Mutating an antibody Fv against GreA

The target is transcription elongation factor GreA from the Terrabacteria group: MKEKQQHLTLEGIKKFQDELEFLTQVKMEEIKEKLQEARAQGDLSENAEYDAAREEQAIVYERIQELQFILKNAVVIESDETSDIINIGSTVTYKNDESTEKETFKIVGSAEANPFDNKISNESPIAQALLGKRQGESVNVSTPKGIITVSIIEVQ

The starting Fv: VH: QVQLQESGPGLVKPSETLSLTCTVSGGSMSSSYYRFGWIRQPPGKGLEWIGSINYRGSANYNPSLKSRVTISVDTSKNQFSLKMNSMTAADTAVYYCARAVSWYSSLFPFFFSGNRQYWGQGTLVTVSS VL: QSALTQPPSVSGAPGQRVAISCTGSSANIGAGYAVHWYQQLPRTAPKLLIYGNSNRRSGVPDRFSGSQSGTSASLVITGLQPEDEADYFCQSLDRSLKAVVFGTGTKVTVL

Folding the sequences together gives this model.
């Protein structure tokens, strides 16, 4: 029941504010017009246009509620470009000591996590193990298969 | 009431191209929040995501299939399509189309809101000589 | 092998509790990507049951619950009913594969 902080970059906040403004001021008004036009057709009982507009309204309303929650609970993370300490917003390159391959991802708040942009949630186990660490450190990460050791190669 | 229906051939010869179409009725395709996907299931086996597309034509593909798969959309016909080249016996499966609401929120990344996810009934495609 | 691994089968008598695990990795569940659960009755399309780790789809009985911890997730069915006999799949996103990934599937048998 406790409110959960939503750690966001400045870019993330602006993106969500713009989306919220568009949905409330443009998209909902368009849907309202579609509903009025569909009802005015009068022929009515098989009103697929009305049903589609109502579904869209529900979808947009749910998104508005989510964005309002995210923004209400937002905590802005300021970038510290001179720090080699991992924080939310950091891009981290690390290597699993059992592998020669490096992995790079950006640690973001849960609302911004996206695998297609290599963004992971700050709440994830790997991010939790890395937060507060610095370039050059090795950390142990608990996995279902056991503890692995990762080496932090670069922090940006 | 949103309904999705797959259509296309049930039998494809090896090396030929599969072409399937999914028709969306009772709902709109024109929202940036909708993703239209293709998923397949070999008989007695699990589900494999093939790819998805939005109404503007921006597609994402399973990298294991990307070289031979194309997904397209035609909003004027309320349809989206799958083409898969170079079919083999390993591609025999039930093919499903689906619509989901998708935005990459940390709370509900991809396939957000279960009340807005719809699947077609599936169509069996057999690859055989 | 598979990005999300499930036991091939579980069974229980009516009224009992069964649990289905979904074991992932730091590239998927462990990266903070949500887990969704599908029920597939024989010869039907999969139906979304649980989304966002623990949210029941409208109309799903409260005897179904989902949870996530670390790199794994679990679906629990309490008060098992004969109509619960089906295949169950977990699903997430994977940043290494750049793909939607499904679990290997679990057949639930009601004894």
């Amino acid at each position: 029941m406790k409110e959960k902080q939503q750690h966001l970059t400045l870019e993330g906040i602006k993106k969500f504010q713009d989306e919220l403004e568009f949905l409330t001021q443009v998209k909902m008004e368009e849907i309202k017009e579609k509903l009025q036009e569909a009802r005015a057709q009068g022929d009515l009982s098989e009103n697929a246009e009305y049903d589609a507009a109502r579904e869209e309204q529900a979808i947009v309303y749910e998104r508005i509620q989510e964005l309002q929650f995210i923004l209400k609970n937002a905590v802005v993370i300021e970038s510290d470009e001179t720090s080699d300490i991992i924080n939310i917003g950091s891009t981290v390159t690390y290597k699993n000591d059992e592998s020669t391959e490096k992995e790079t991802f950006k640690i973001v708040g849960s609302a911004e996590a996206n695998p297609f942009d290599n963004k992971i949630s700050n709440e994830s186990p790997i991010a939790q193990a890395l937060l507060g660490k610095r370039q050059g450190e090795s950390v142990n990460v608990s996995t279902p298969k056991g503890i692995i050791t990762v080496s932090i190669i670069e922090v940006q | 009431q949103v309904q999705l229906q797959e259509s296309g051939p049930g039998l494809v010869k090896p090396s030929e191209t599969l072409s399937l179409t999914c028709t969306v009725s009772g709902g709109s395709m024109s929202s940036s929040y909708y993703r239209f996907g293709w998923i397949r299931q070999p008989p007695g086996k699990g589900l494999e995501w093939i790819g998805s597309i939005n109404y503007r034509g921006s597609a994402n593909y399973n990298p294991s299939l990307k070289s031979r798969v194309t997904i397209s959309v035609d909003t004027s016909k309320n349809q989206f399509s799958l083409k898969m080249n170079s079919m083999t016996a390993a591609d025999t499966a039930v093919y499903y189309c689906a619509r989901a609401v998708s935005w990459y929120s940390s709370l509900f990344p991809f396939f957000f809101s279960g009340n807005r996810q719809y699947w077609g009934q599936g169509t069996l495609v057999t690859v055989s000589s | 092998q598979s990005a999300l691994t499930q036991p091939p089968s579980v069974s229980g008598a009516p009224g009992q509790r069964v649990a289905i695990s979904c074991t992932g990795s730091s590239a998927n569940i462990g990266a903070g990507y949500a887990v969704h659960w599908y029920q597939q009755l024989p010869r039907t399309a999969p139906k979304l049951l649980i989304y966002g780790n623990s949210n029941r789809r409208s109309g799903v009985p409260d005897r179904f619950s989902g949870s996530q911890s670390g790199t794994s997730a679990s679906l629990v069915i309490t008060g098992l009913q004969p109509e619960d006999e089906a295949d169950y799949f977990c699903q997430s996103l994977d940043r290494s594969l750049k793909a939607v990934v499904f679990g290997t599937g679990t057949k639930v048998t009601v004894l």

H: and L: mark the binder's heavy and light chains, and unprefixed residues belong to GreA. Numbering runs sequentially along each chain. All structures and binding outcomes here are computed, and none has been measured.

At the start, the heavy chain lies against a helical surface, with H:W103 on I59 and R63, and salt bridges from H:R99 to E55 and from H:R116 to E62. The light chain covers the loop from A113 to N118 and nearby strand residues, including F105 and I120. Each step mutates the best design so far, called the parent.

Step 1, H:L107->G in CDR-H3, is predicted to weaken binding greatly. The leucine only grazes E66 and S110, yet the glycine variant cannot be placed reliably on the target. Such light contacts do not explain the loss, and the parent stays.

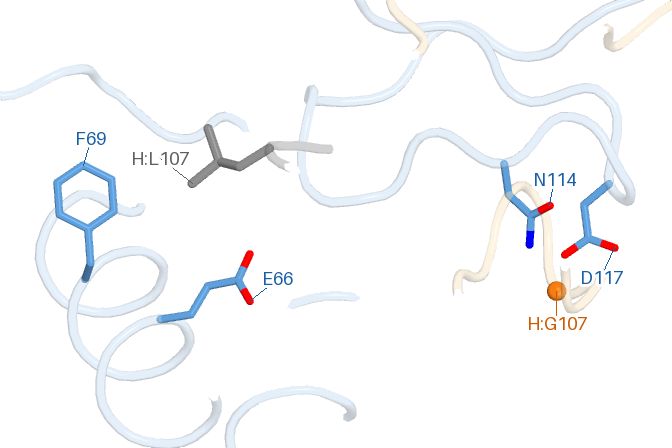
H:L107->G laid onto the parent's pose near E66, F69, N114 and D117, with the old side chain gray, the new residue orange and the target blue. In every panel, a dashed line is a polar contact in that particular model; the discussion ignores those that don't recur across predictions.

Step 2 makes H:S31->R in CDR-H1, and predicted binding is stronger. Serine has no stable contact, whereas arginine lies against helical E56 and forms a salt bridge with it. That pairing appears to outweigh the like charges of K27 and K34 nearby. H:Y33 also switches its hydrogen bond from E19 to E56, and H:Y118 comes to rest on E55. The mutation is carried forward.

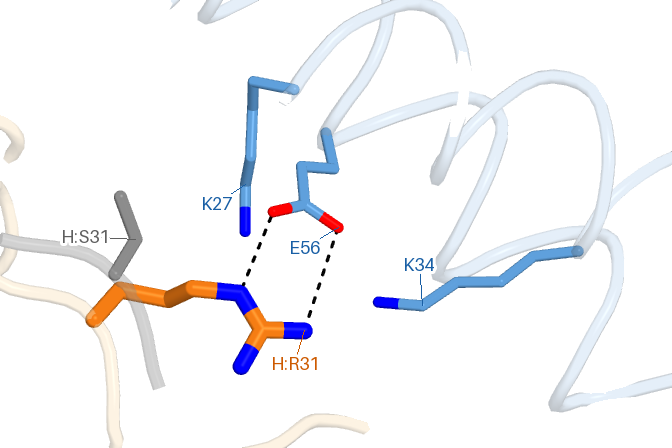
H:S31->R with K27, K34 and E56.

In step 3, the CDR-L1 variant L:S26->Y is predicted to bind more tightly. An unengaged serine gives way to a ring that contacts P125, I126, V141, S142 and T143, and the tyrosine hydrogen-bonds to the S142 backbone. L:G30 gains a backbone hydrogen bond with I126. Covering this largely nonpolar patch probably accounts for the gain, and the variant becomes the parent.

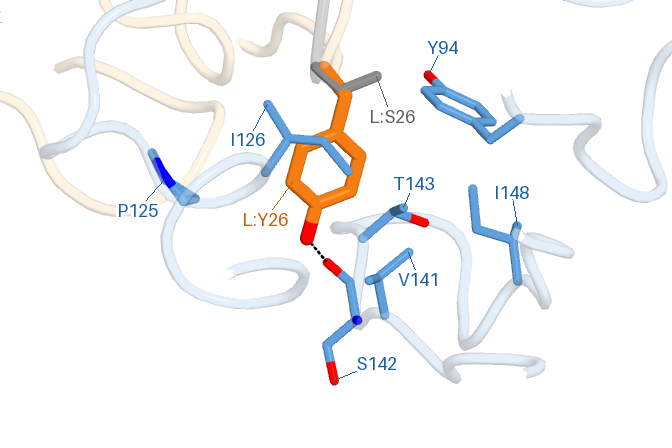
L:S26->Y with Y94, P125, I126, V141, S142, T143 and I148.

Step 4, H:Y118->G in CDR-H3, is predicted to be strongly deleterious. The tyrosine rests against E55 and hydrogen-bonds to it, and with glycine no dependable bound arrangement emerges. The ring may both hold E55 and support the base of its own loop. Tyrosine is retained.

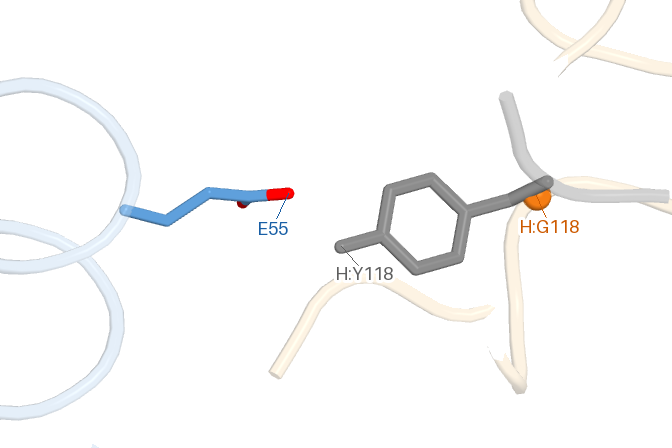
H:Y118->G laid onto the parent's pose beside E55.

Step 5, H:F110->G in CDR-H3, is predicted to be neutral. The phenylalanine touches N114, while glycine makes no lasting contact, and H:L107 also leaves S110. These contacts seem dispensable, but with nothing gained the parent is kept.

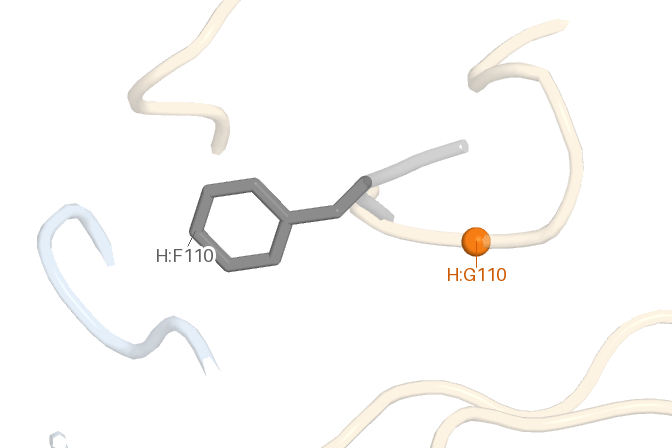
H:F110->G with the parent laid onto the new pose and no target residue near enough to draw.

With L:Y33->W in CDR-L1 at step 6, the Fv is predicted to bind more weakly. Tryptophan still covers A113, N114 and P115 but lacks the tyrosine's hydrogen bond to the K119 backbone. Some heavy-chain contacts also go, including the backbone bond between H:S106 and A111. A larger ring apparently cannot make up for the missing hydroxyl, and the mutation is dropped.

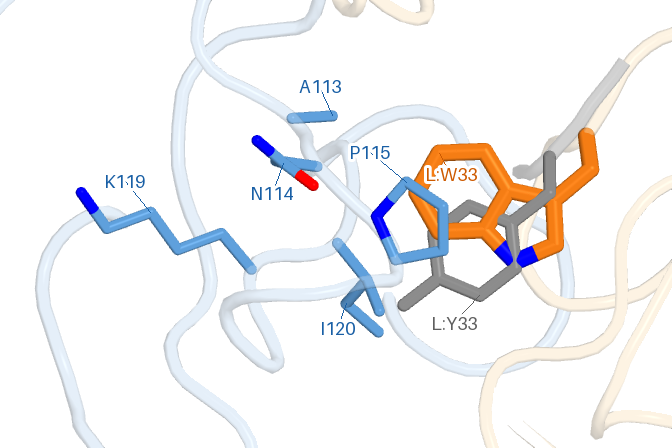
L:Y33->W with A113, N114, P115, K119 and I120.

Step 7 repeats H:L107->G on the current parent, and predicted binding is about the same. Here the leucine contacts E66, F69, I70, S110 and A111, and its backbone bonds to E66, while glycine merely brushes N114. New contacts of H:Y33 with V60, H:W103 with L23 and H:F108 with F116 may compensate. The contrast with step 1 suggests that the interface now depends less on this residue, perhaps because H:R31 and L:Y26 anchor it elsewhere. The parent keeps its leucine.

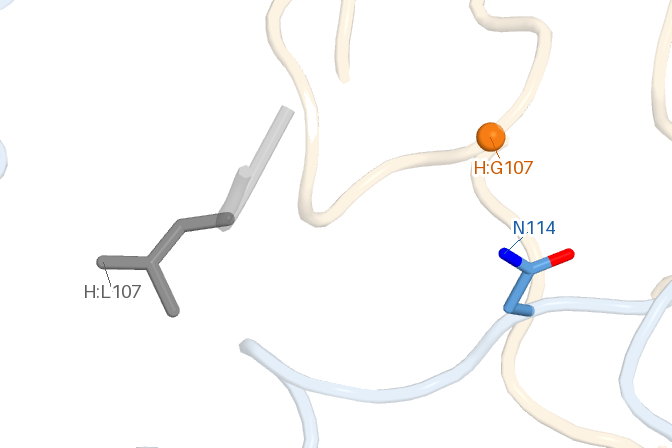
H:L107->G near N114, with the parent laid onto the new pose.

Step 8, L:R95->L in CDR-L3, is predicted to be beneficial. Arginine forms a salt bridge with E103 and lies against F105 and P115. Leucine gives up the bridge, keeps the packing and extends it to N118 and I120. Elsewhere, framework residue H:W49 meets F116 and several CDR-H3 contacts rearrange. A compact hydrophobic side chain seems to suit this mostly nonpolar spot better than a charged one. The mutation joins the parent.

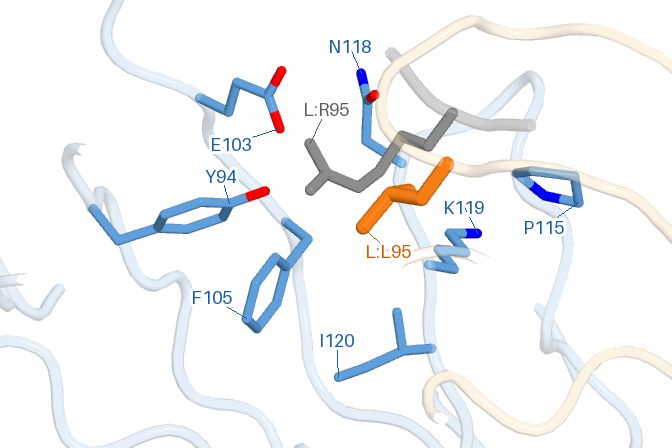
L:R95->L with E103, F105, P115, N118 and I120.

After H:R31->Y in step 9, predicted binding is much weaker. Tyrosine contacts L23 and K27 instead of pairing with E56, and the Fv shifts on the target. H:Y33 returns to E19, leaving E56, I59 and V60. The arginine's salt bridge probably helps position the heavy chain on this helix, and arginine stays.

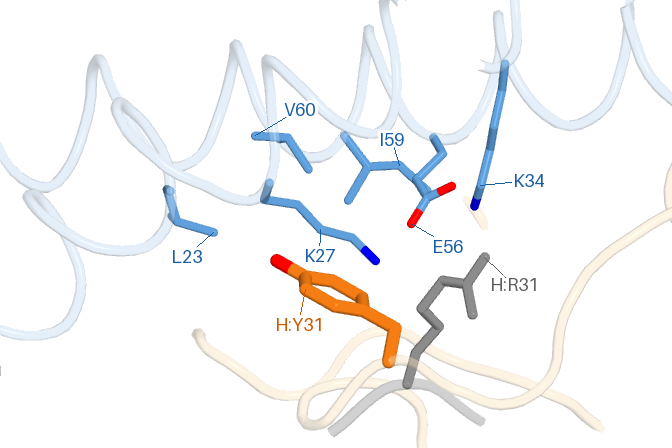
H:R31->Y with L23, K27, K34, E56, I59 and V60.

Step 10, the reversion L:Y26->S, is predicted to weaken binding sharply. In this parent the tyrosine sits against Y94, I126, V141 and T143, with a backbone-to-backbone hydrogen bond to S142. Serine holds none of these, which supports the reading of step 3. The parent is unchanged.

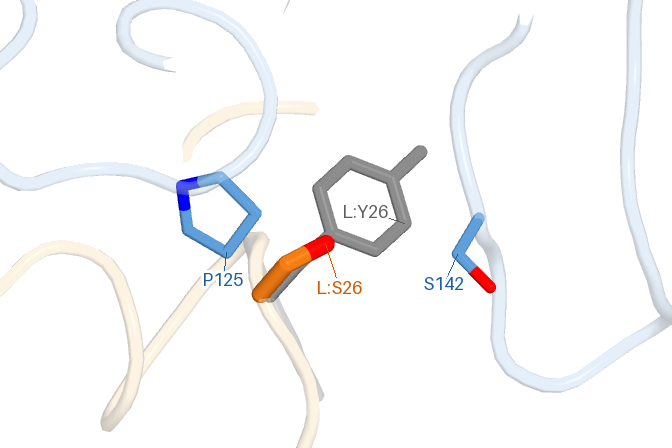
L:Y26->S near P125 and S142, with the parent laid onto the new pose.

Step 11 makes L:Y26->D, and the variant is predicted to bind far more weakly. Aspartate touches only P125, giving up the tyrosine's packing and the S142 bond. It is probably both too short and too polar for this patch, and it is not kept.

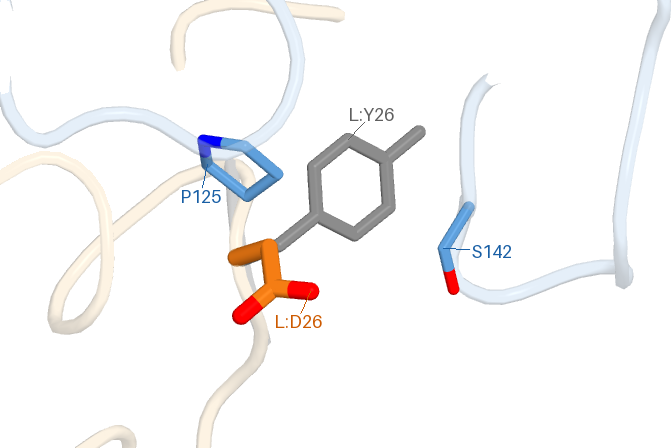
L:Y26->D near P125 and S142, with the parent laid onto the new pose.

Step 12, L:K98->V in CDR-L3, is predicted to be deleterious. Valine preserves the contact with F116, but its side chain cannot replace the lysine's hydrogen bond to N118. That bond is a likely cause, although L:Y26 also loses Y94 and L:S25 loses T143. Lysine remains.

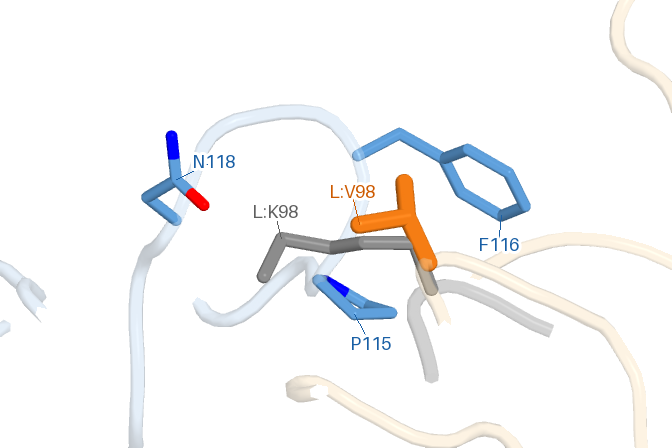
L:K98->V with P115, F116 and N118.

In step 13, L:Y26->F leaves predicted binding essentially unchanged. Phenylalanine keeps I126, V141 and T143, trading Y94 and the S142 bond for P125 and I148. Set beside serine and aspartate, this suggests that the ring matters here and the hydroxyl adds little. The parent keeps tyrosine.

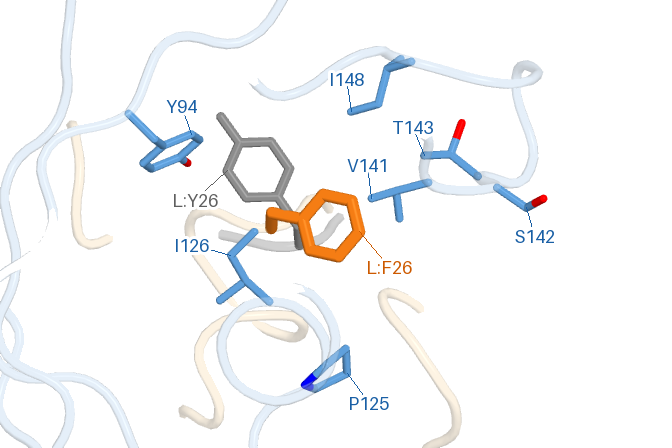
L:Y26->F with Y94, P125, I126, V141, S142, T143 and I148.

Step 14 is L:Y33->H, and predicted binding is far weaker. Histidine retains only P115, losing A113, N114 and the K119 backbone bond, while CDR-H3 contacts rearrange. Tryptophan also lacks that bond but keeps the packing and costs less, so both ring coverage and the hydroxyl probably contribute. The mutation is dropped.

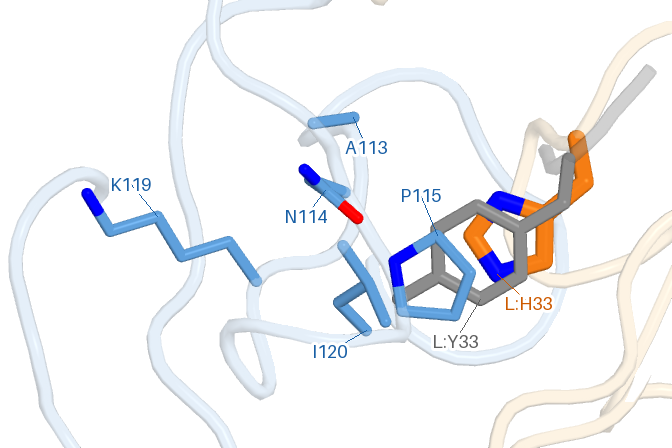
L:Y33->H with A113, N114, P115, K119 and I120.

The best design overall is H:S31->R/L:S26->Y/L:R95->L, from step 8. Its interface is modelled with confidence, and it is predicted to bind much more tightly than the start.

Its sequence: VH: QVQLQESGPGLVKPSETLSLTCTVSGGSMSRSYYRFGWIRQPPGKGLEWIGSINYRGSANYNPSLKSRVTISVDTSKNQFSLKMNSMTAADTAVYYCARAVSWYSSLFPFFFSGNRQYWGQGTLVTVSS VL: QSALTQPPSVSGAPGQRVAISCTGSYANIGAGYAVHWYQQLPRTAPKLLIYGNSNRRSGVPDRFSGSQSGTSASLVITGLQPEDEADYFCQSLDLSLKAVVFGTGTKVTVL

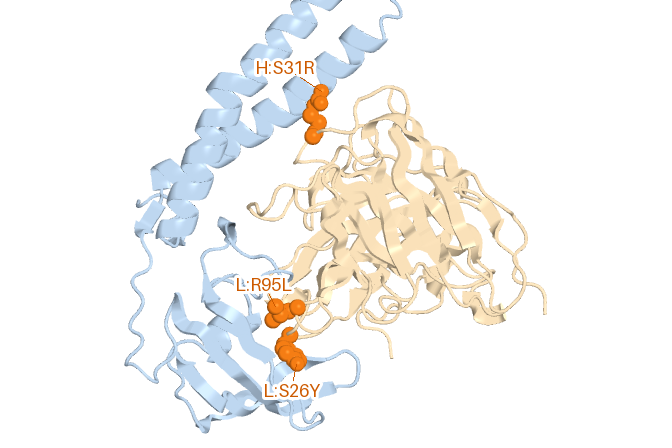
The whole final complex, with GreA pale blue, the Fv pale orange and the side chains of H:S31->R/L:S26->Y/L:R95->L as orange spheres.

On GreA's acidic helix, the predictions favor positive charges and hydrogen-bond donors, namely arginine at H:31 for E56 and tyrosine at H:118 for E55. H:R99, H:R116 and H:W103 also engage this helix, though no step tests them. On the neighboring loops and strands, they favor an aromatic ring at L:26, either tyrosine or phenylalanine, over I126 and V141, and leucine at L:95 against F105, P115 and I120. Around the P115 loop they favor side chains that combine packing with a hydrogen bond, with tyrosine at L:33 reaching the K119 backbone and lysine at L:98 reaching N118.

The predictions argue against small polar or acidic residues at L:26, tyrosine at H:31, glycine at H:118, and replacements at L:33 or L:98 that give up the hydrogen bond. The H:F110 side chain appears dispensable where tested, while removing that of H:L107 is tolerated only in the parent that already carries H:R31 and L:Y26.